Mutating an antibody against a gamma-butyrobetaine hydroxylase-like domain

The target is a gamma-butyrobetaine hydroxylase-like N-terminal domain-containing protein from a flowering plant. Its sequence, which may cover just one domain, is: MNQLQTALRRSIHTSPQQTTPRLTKISLHPPKTVEVEFADGSAFNLSAEFLRVHSPAVDSKIRSVGGEKVIYGRRHVGIMSAEPIGNYGLRVAFDDLHKTGIYTWDYFYHLGSNKFTLMRNYIRTLKKHGLSRDPQRRK

The site spans helices, strands and loops, and mixes aromatic, aliphatic and charged side chains. Facing it is an antibody Fv, whose heavy and light chains start as: VH: QVQLVQSGAEVKKPGASVKVSCKAFGYTFTDGMMHWVRQAPGQGLEWVGWIYPITGYANYAQKFQGRVTMTRDTSISTAYMELSRLRSDDTAVYYCARLDTEEPALGIWGQGTMVTVSS VL: DIQMTQSPSSVSASVGDRVTIACRASESISKYLNWYQQRPGKAPQLLIYAASTLQSGVPSRFSGSGSGTDFTLTINSLQPEDFATYYCQQFNSFPPTFGGGTKLEIK

Modelled complex:
């Protein structure tokens, strides 16, 4: 993680200016959180579950419920590793063996800025389908 | 097999809007990003933007900010690109494309949609 | 934006020839360089990603090399189906950008 943090600091230092504020800090706190700060003074603390259920990639093993792919049972998911992609994003691996797409710095800003709405809508979707954030025990 | 199938050719007047569709087959539509790339006749490739189908969040090249909107309908596995206030220099083939691997490279392309903008 | 400069803009060659196409980035793009082939009237097809890794199904006569700012695509023993336009593309920095293309023509 120390070498990854050094690479991430270097990566965000060279990022071009975009329509969203520039990322100024990213700190990985495995297994549970990612912390991000932006040039407009915004700071977000993003949980592993939140990132996992909003992953830009969807595992083909997630079954459809009511015509939707609904991720559930991930309350305790952890961040296993992360890899910088160019100077614009991060690929994350979770301990449920999910392979993410790329979280771009502007996608992190979107997620952080809309965290409560996105999480509320996710929980509402779970309730609609009778699903839970908690993993099911099976024998 | 993974396939992207786009809507048919369009002819538009300057000032109009166009909406191109891209329907995904053979994979989970909300997996990864969908990109849009255009190519004017006899010219090279130009990136327009991408969308994350899982959330609907899109990001655009600066040149297209304010004129392009990328959306999707996950119930029919279809992405859309709408370009407004069309100009003659928007005449191009518009492609949707996505990653085939987890590397940042466009491995899967739609067949293209010709958009002609003429007076 | 990172500018991608391809050279030559066109090349004439015969079946069986070896051809090398160059691509230069205006700043370092590490290994994040892709090559695409586009036959007339068709969509581009990915040939090589990460500078040197062949996409599945691409013949071994294609190879890529380079890192940083200078990259090459090499086609060994040209076949009739290889006469097309080739584009490099960086995906190290937002926005992704393409080279101007190299048209490979039959001599």
């Amino acid at each position: 993680m120390n070498q990854l943090q050094t690479a991430l600091r270097r990566s965000i230092h060279t990022s071009p200016q975009q329509t969203t504020p520039r990322l100024t800090k990213i700190s990985l706190h495995p297994p549970k959180t990612v912390e991000v700060e932006f040039a407009d003074g915004s700071a977000f603390n993003l949980s592993a579950e939140f990132l996992r259920v909003h992953s830009p990639a969807v595992d083909s093993k997630i079954r459809s419920v009511g015509g939707e792919k609904v991720i559930y049972g991930r309350r305790h998911v952890g961040i296993m590793s992360a890899e910088p992609i160019g100077n614009y994003g991060l690929r994350v691996a979770f301990d449920d063996l999910h392979k993410t797409g790329i979280y771009t710095w502007d996608y992190f800003y979107h997620l952080g800025s809309n965290k409560f709405t996105l999480m509320r809508n996710y929980i509402r979707t779970l309730k609609k389908h009778g699903l839970s954030r908690d993993p099911q025990r099976r024998k | 097999q993974v396939q992207l199938v786009q809507s048919g050719a369009e002819v538009k007047k300057p000032g109009a809007s166009v909406k191109v569709s891209c329907k995904a087959f053979g994979y989970t539509f909300t997996d990864g990003m969908m990109h849009w790339v255009r190519q004017a006749p006899g010219q090279g490739l130009e990136w327009v933007g991408w969308i994350y189908p899982i959330t609907g969040y899109a990001n655009y090249a600066q040149k297209f900010q304010g004129r392009v909107t990328m959306t999707r309908d996950t119930s029919i596995s279809t992405a859309y690109m709408e370009l407004s206030r069309l100009r003659s220099d928007d005449t191009a083939v518009y492609y949707c494309a996505r990653l085939d691997t987890e590397e940042p490279a466009l491995g899967i392309w739609g067949q293209g949609t010709m958009v002609t903008v003429s007076s | 934006d990172i500018q991608m400069t391809q050279s030559p803009s066109s090349v004439s060659a015969s079946v069986g020839d070896r051809v090398t196409i160059a691509c230069r980035a205006s700043e370092s793009i590490s290994k994040y360089l892709n090559w695409y082939q586009q036959r007339p009237g068709k969509a581009p097809q990915l040939l090589i990603y990460a500078a040197s890794t062949l996409q599945s199904g691409v013949p071994s006569r294609f190879s890529g090399s380079g890192s940083g700012t200078d990259f090459t695509l090499t086609i060994n023993s040209l076949q009739p189906e290889d006469f097309a336009t080739y584009y490099c593309q960086q995906f190290n920095s937002f926005p992704p950008t393409f080279g101007g293309g190299t048209k490979l023509e039959i001599k």

Nothing here is measured in a lab: structures and outcomes alike are a model's predictions. Numbering is sequential along each chain. Antibody residues are marked heavy or light, and all other numbered residues are the target's. Each mutant is made from, and compared with, the best design so far, called the incumbent.

The first mutant changes heavy Gly32 to Ser, heavy Tyr57 to Leu, heavy Asn59 to Leu and light Phe94 to Asp. The glycine makes a backbone hydrogen bond with target Pro56. The tyrosine lies against Asp106, Tyr107 and His110, both it and the asparagine hydrogen-bond to Asp106, and the phenylalanine rests on Gln18. By the model, this mutant is far less likely to bind. It cannot be placed reliably on the target, so there are no new contacts to read. Leucine side chains cannot hydrogen-bond to Asp106, a plausible cost, but any of the four mutations could be responsible.

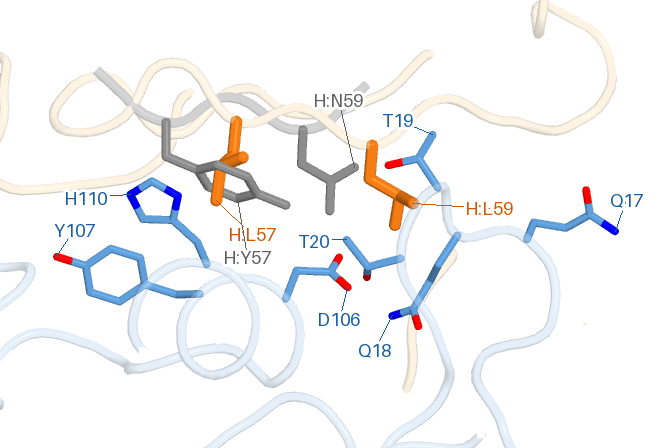
Heavy Tyr57 to Leu and Asn59 to Leu, with old side chains gray, new ones orange, and target residues including Asp106, Tyr107 and His110 blue. Only one of the repeated predictions is pictured each time, with dashes for its possible hydrogen bonds; the text goes by what most predictions agree on, which may be fewer bonds.

Next comes light Asn92 to His, in CDR-L3, where the asparagine's backbone hydrogen-bonds to that of target Asn87. The predicted chance of binding is about the same, and the starting design stays. Histidine keeps the bond, which needs no particular side chain, and adds contact with Gly86 and Asn87 to no evident benefit.

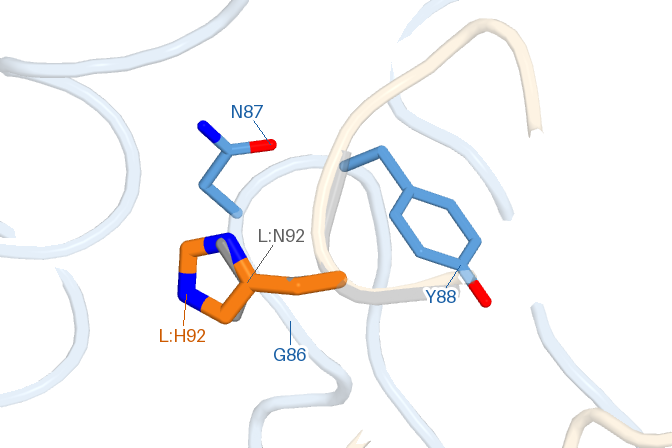
Light Asn92 to His beside target Gly86, Asn87 and Tyr88.

Heavy Asp31 to Pro alters a CDR-H1 residue that rests against target Ala57 and Val58. The model finds binding about as likely as before, so the aspartate is retained. Proline still meets Val58, and the loop appears to tolerate its rigid ring.

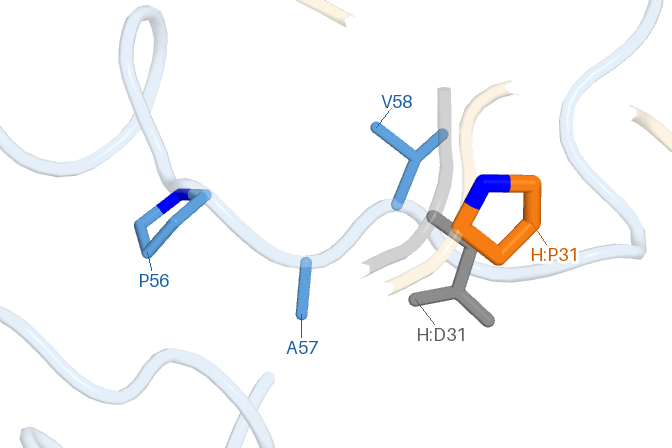
Heavy Asp31 to Pro near target Pro56, Ala57 and Val58.

Heavy Pro104 to Gly replaces a CDR-H3 residue that sits on target Ile85. Binding becomes far less likely in the model, and the proline stays. No dependable complex emerges. Glycine offers isoleucine no nonpolar side chain and frees the backbone, so the mutation probably costs both packing and loop shape.

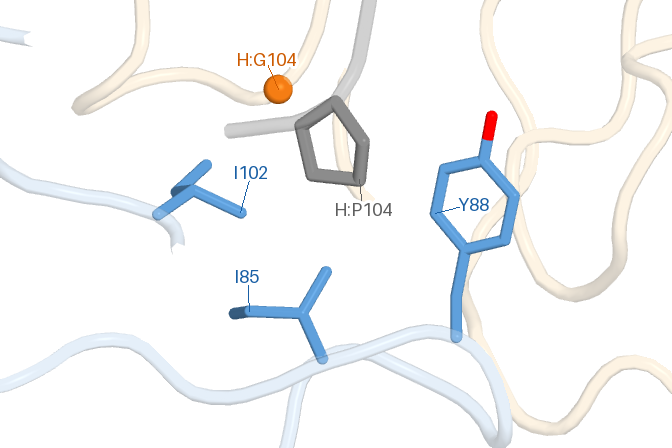
Heavy Pro104 to Gly with target Ile85, Tyr88 and Ile102.

In the same loop, heavy Leu99 to Glu changes a residue with no consistent target contact. This mutant is more likely to bind, by the model, and becomes the incumbent. The glutamate only grazes Tyr88 and Ile102, while light Phe91 loses its backbone hydrogen bond to Tyr88. These contacts do not explain the gain.

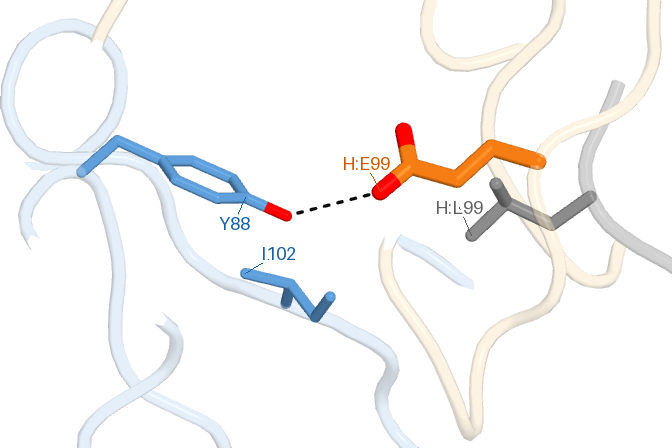
Heavy Leu99 to Glu near target Tyr88 and Ile102.

The next mutant combines heavy Asp31 to Gly, heavy Met33 to Gln, heavy Glu99 to Val and heavy Glu102 to Asp. In that order, the old residues lean on target Val58, brush Thr104, brush Tyr88 and Ile102, and hydrogen-bond through the backbone to Arg91. The model judges it less likely to bind, and it is dropped. The antibody shifts on the target. The new aspartate keeps the Arg91 bond and lies against Arg91 and Lys99, but the glycine and glutamine make only faint contact and the valine none that lasts. Giving up heavy Glu99 may contribute, though its effect is not isolated.

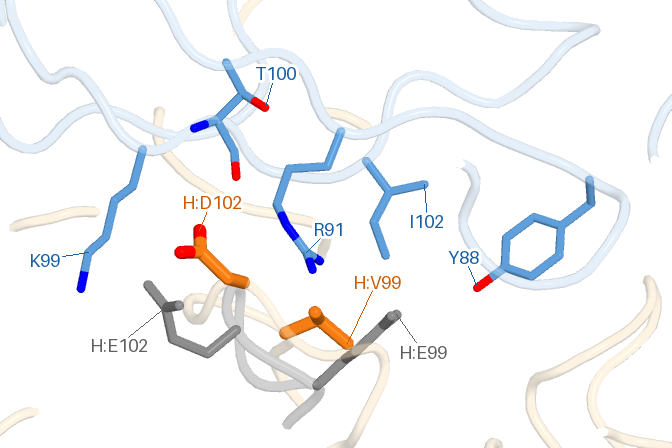
Heavy Glu102 to Asp and Glu99 to Val among target Tyr88, Arg91, Lys99 and Ile102.

Heavy Thr101 to Ser takes a methyl group from a CDR-H3 residue that nestles against target Ala57. By the model, the result is far less likely to bind, so the incumbent stands. Serine merely skims Ala57, Arg91, Thr100 and Gly101. Threonine's branched side chain may help seat the loop, at least in this sequence background.

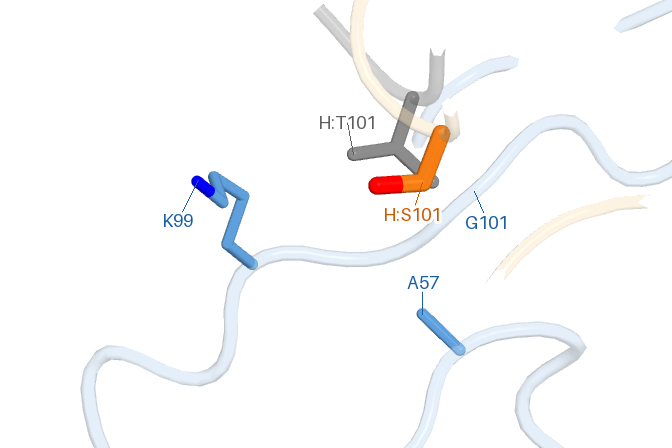
Heavy Thr101 to Ser beside target Ala57, Lys99 and Gly101.

Light Ser93 to Tyr enlarges a residue in faint contact with target Asn87 and Tyr88. The model makes binding less likely, and the serine is kept. Yet tyrosine reaches Pro16 and Asn87 and hydrogen-bonds to the latter, while heavy Gln65 gains contact with Thr19. The added contacts leave the decline unexplained.

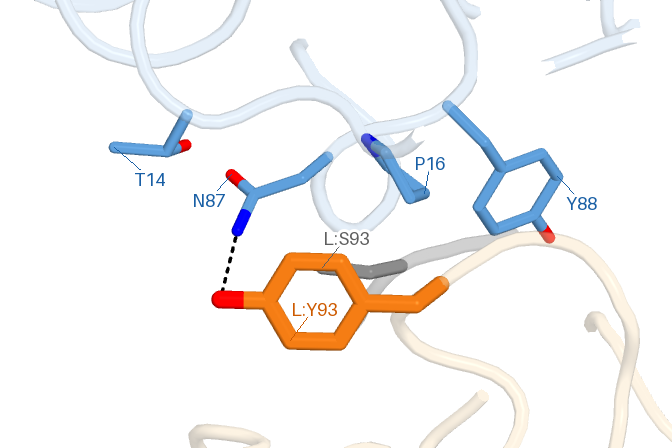
Light Ser93 to Tyr with target Pro16, Asn87 and Tyr88.

Next door, light Phe94 to Lys replaces a ring that now just brushes target Tyr88. Binding is more likely, by the model, and this mutant takes over, carrying heavy Glu99 with it. Lysine forms a salt bridge with Asp106. Elsewhere, heavy Asp31 gains a salt bridge with Lys99, and heavy Ile54 and heavy Thr55 settle against target His54. A positive charge probably suits this acidic spot better than a little-used ring, though the distant changes may also help.

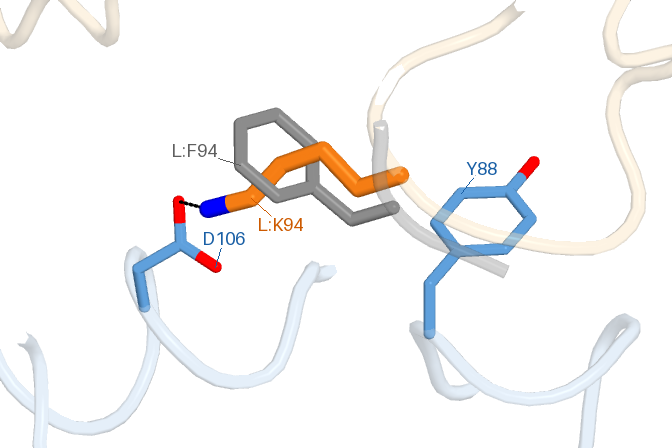
Light Phe94 to Lys near target Tyr88 and Asp106.

Another mutant brings together heavy Thr55 to Leu, heavy Asn59 to Tyr, heavy Thr101 to Leu and heavy Pro104 to Trp. Heavy Thr55 touches target His54 and hydrogen-bonds to Tyr107, and the asparagine bonds to Asp106. Heavy Thr101 touches Ala57 and bonds to the Thr100 backbone, while the proline grazes Ile85, Tyr88 and Ile102. The model rates this mutant far less likely to bind, and it is discarded. Its position on the target is uncertain. Every replacement is bulkier, so crowding and lost hydrogen bonds are reasonable suspects.

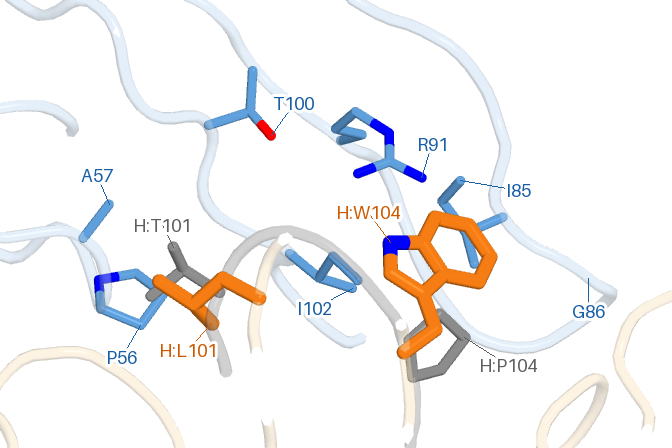
Heavy Thr101 to Leu and Pro104 to Trp, laid onto the incumbent's pose near target Ala57, Ile85, Thr100 and Ile102.

Light Asn92 to His is now tried on the current incumbent, where the asparagine still bonds backbone to backbone with target Asn87. This time binding is less likely by the model, and the mutation is not kept. Histidine preserves that bond, adds another to the Tyr88 backbone and contacts Gly86 and Asn87. However, heavy Tyr52 loses its bond to the Ile102 backbone, and heavy Ile54 and heavy Thr55 leave His54. A local gain seems to be paid for across the interface.

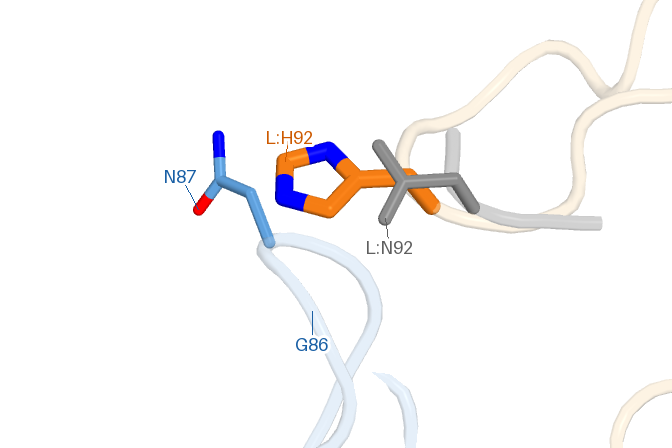
Light Asn92 to His against target Gly86 and Asn87.

Heavy Glu103 to Arg reverses the charge of a CDR-H3 residue that lightly touches target Arg91. The modelled likelihood of binding falls steeply, and the glutamate stays. The new arginine finds no stable partner. Heavy Asp31 loses its salt bridge, and heavy Tyr52 its bonds to the Ile102 and Thr104 backbones. Repulsion from Arg91 plausibly unsettles the wider fit.

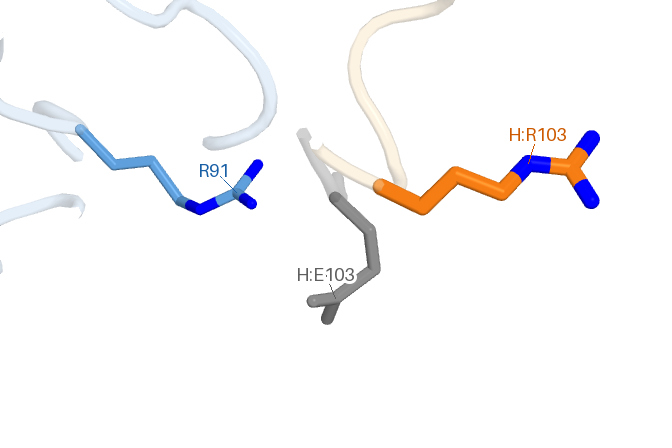
Heavy Glu103 to Arg with target Arg91.

The next combination is heavy Thr28 to Ile, heavy Thr101 to Ser, heavy Ala105 to Tyr and light Asn92 to His. Heavy Thr28 lies on target Val58 and Lys69, heavy Thr101 engages Ala57 and the Thr100 backbone, the alanine has no regular partner, and the asparagine bonds to Asn87. By the model, this mutant is more likely to bind, and all four mutations pass into the new incumbent.

Isoleucine extends its contact to Asp59 and Ser60. Serine rests on Ala57 and makes a backbone hydrogen bond with Ile102, histidine bonds to the Asn87 and Tyr88 backbones, and tyrosine has no lasting contact. Heavy Trp50 and heavy Asn59 close in on Asp106, and the heavy Tyr60 backbone bonds to Gln18, though heavy Thr55 loses its bond to Tyr107. No single mutation can take the credit. The serine and histidine have each been harmful alone, so their effects may depend on their company.

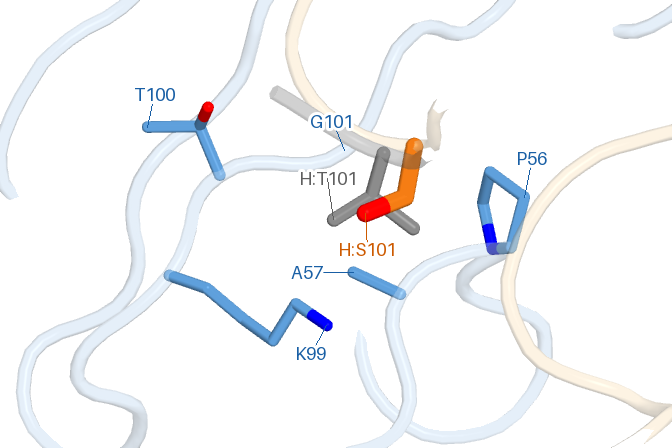
Heavy Thr101 to Ser among target Pro56, Ala57, Thr100 and Gly101.

A further mutant carries heavy Tyr52 to Asp, heavy Asn59 to Arg, heavy Glu99 to Leu and heavy Ser101 to Thr. The tyrosine lies against target Pro56 and Tyr107 and hydrogen-bonds to Ile102 and Thr104. The asparagine bonds to Gln18 and Asp106, the glutamate now to Tyr88, and the serine to Ile102. Binding is far less likely, by the model, and the incumbent holds. In a shifted pose, arginine forms a salt bridge with Asp106 and bonds to Thr20, and threonine bonds to the Gly101 backbone. But aspartate scarcely reaches Tyr107, leucine loses Tyr88, and CDR-H1 gives up its bonds to Pro56 and Lys99. Removing the well-connected tyrosine is a likely cause, though not an isolated one.

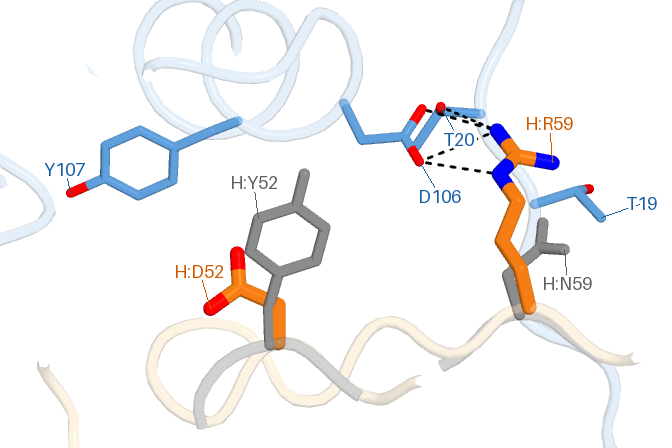
Heavy Asn59 to Arg and Tyr52 to Asp near target Thr20, Asp106 and Tyr107, with the incumbent laid onto the new pose.

Then come heavy Ile54 to Val, heavy Ala58 to Tyr, heavy Glu102 to Met and light Lys94 to Leu. The glutamate bonds to target Arg91 and Thr100 and touches Lys99. The others make only glancing contact: isoleucine around His54, alanine with Gln17 and Gln18, and lysine with residues including Asp106. The model finds this mutant far less likely to bind, so it is set aside. Valine meets Pro56 through Val58, leucine meets Tyr88, and tyrosine finds no steady partner. Methionine keeps the backbone bond to Arg91 but loses Thr100. Hydrogen bonds from heavy Gly32 to Pro56 and heavy Tyr52 to Thr104 also go, suggesting that new nonpolar contact does not make up for lost polar bonds.

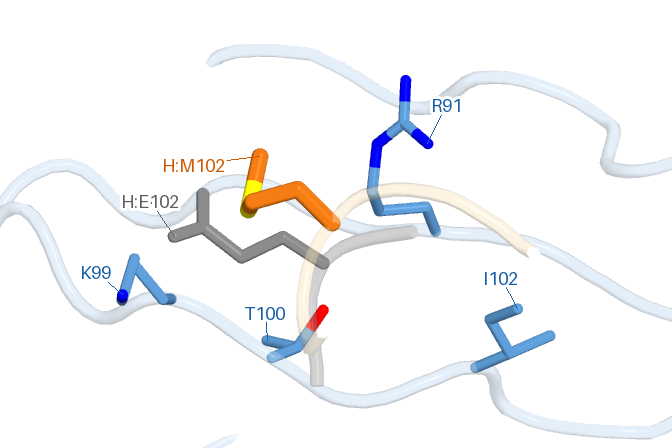
Heavy Glu102 to Met with target Arg91, Lys99, Thr100 and Ile102.

Heavy Thr55 to Leu changes a CDR-H2 residue lying against target His54 and Tyr107. The mutant is less likely to bind, by the model, and threonine remains. Leucine keeps Tyr107 but trades His54 for Leu118. Despite some gains elsewhere, heavy Tyr57 loses its bond to Asp106 and heavy Tyr60 its bond to Gln18, so the larger side chain may nudge the loop out of register.

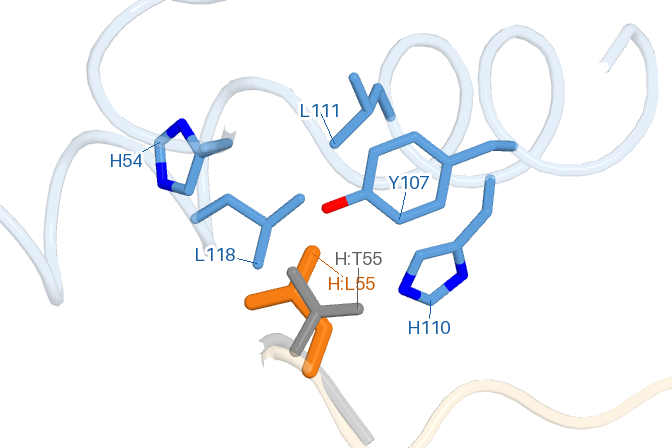
Heavy Thr55 to Leu among target His54, Tyr107 and Leu118.

The best design overall carries heavy Thr28 to Ile, heavy Leu99 to Glu, heavy Thr101 to Ser, heavy Ala105 to Tyr, light Asn92 to His and light Phe94 to Lys. By the model, it is far more likely to bind than the starting design, and its interface is confidently predicted.

Its sequence is: VH: QVQLVQSGAEVKKPGASVKVSCKAFGYIFTDGMMHWVRQAPGQGLEWVGWIYPITGYANYAQKFQGRVTMTRDTSISTAYMELSRLRSDDTAVYYCAREDSEEPYLGIWGQGTMVTVSS VL: DIQMTQSPSSVSASVGDRVTIACRASESISKYLNWYQQRPGKAPQLLIYAASTLQSGVPSRFSGSGSGTDFTLTINSLQPEDFATYYCQQFHSKPPTFGGGTKLEIK

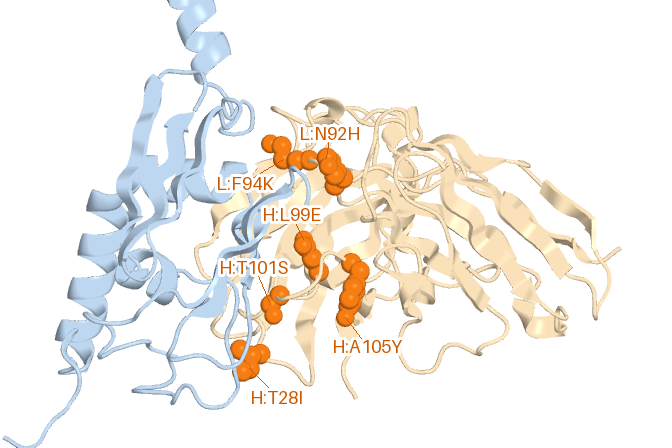
The final complex, with the target pale blue, the antibody pale orange and side chains that differ from the start as orange spheres.

Against this target, the predictions favor aromatic side chains at heavy 50, 52 and 57, covering the surface around target Thr104, Asp106 and Tyr107, with compact polar residues at heavy 55 and 59. Target Asp106 suits hydrogen-bond donors and a nearby lysine at light 94, although that salt bridge does not persist in the best design. The basic target residues Arg91 and Lys99 are met by acidic side chains at heavy 31, 102 and 103, and glutamate at heavy 99 bonds to Tyr88. Heavy Pro104 and light Tyr32 cover Ile85, heavy Ile28 lies along the Val58 loop, and backbone bonds from heavy 32, heavy 101 and light 92 complete the fit.

The predictions disfavor arginine at heavy 103, glycine at heavy 104, and the bulkier residues tried at heavy 55 and light 93. Serine at heavy 101 and histidine at light 92 are supported only in combination, so judge each new contact by what happens to the whole interface.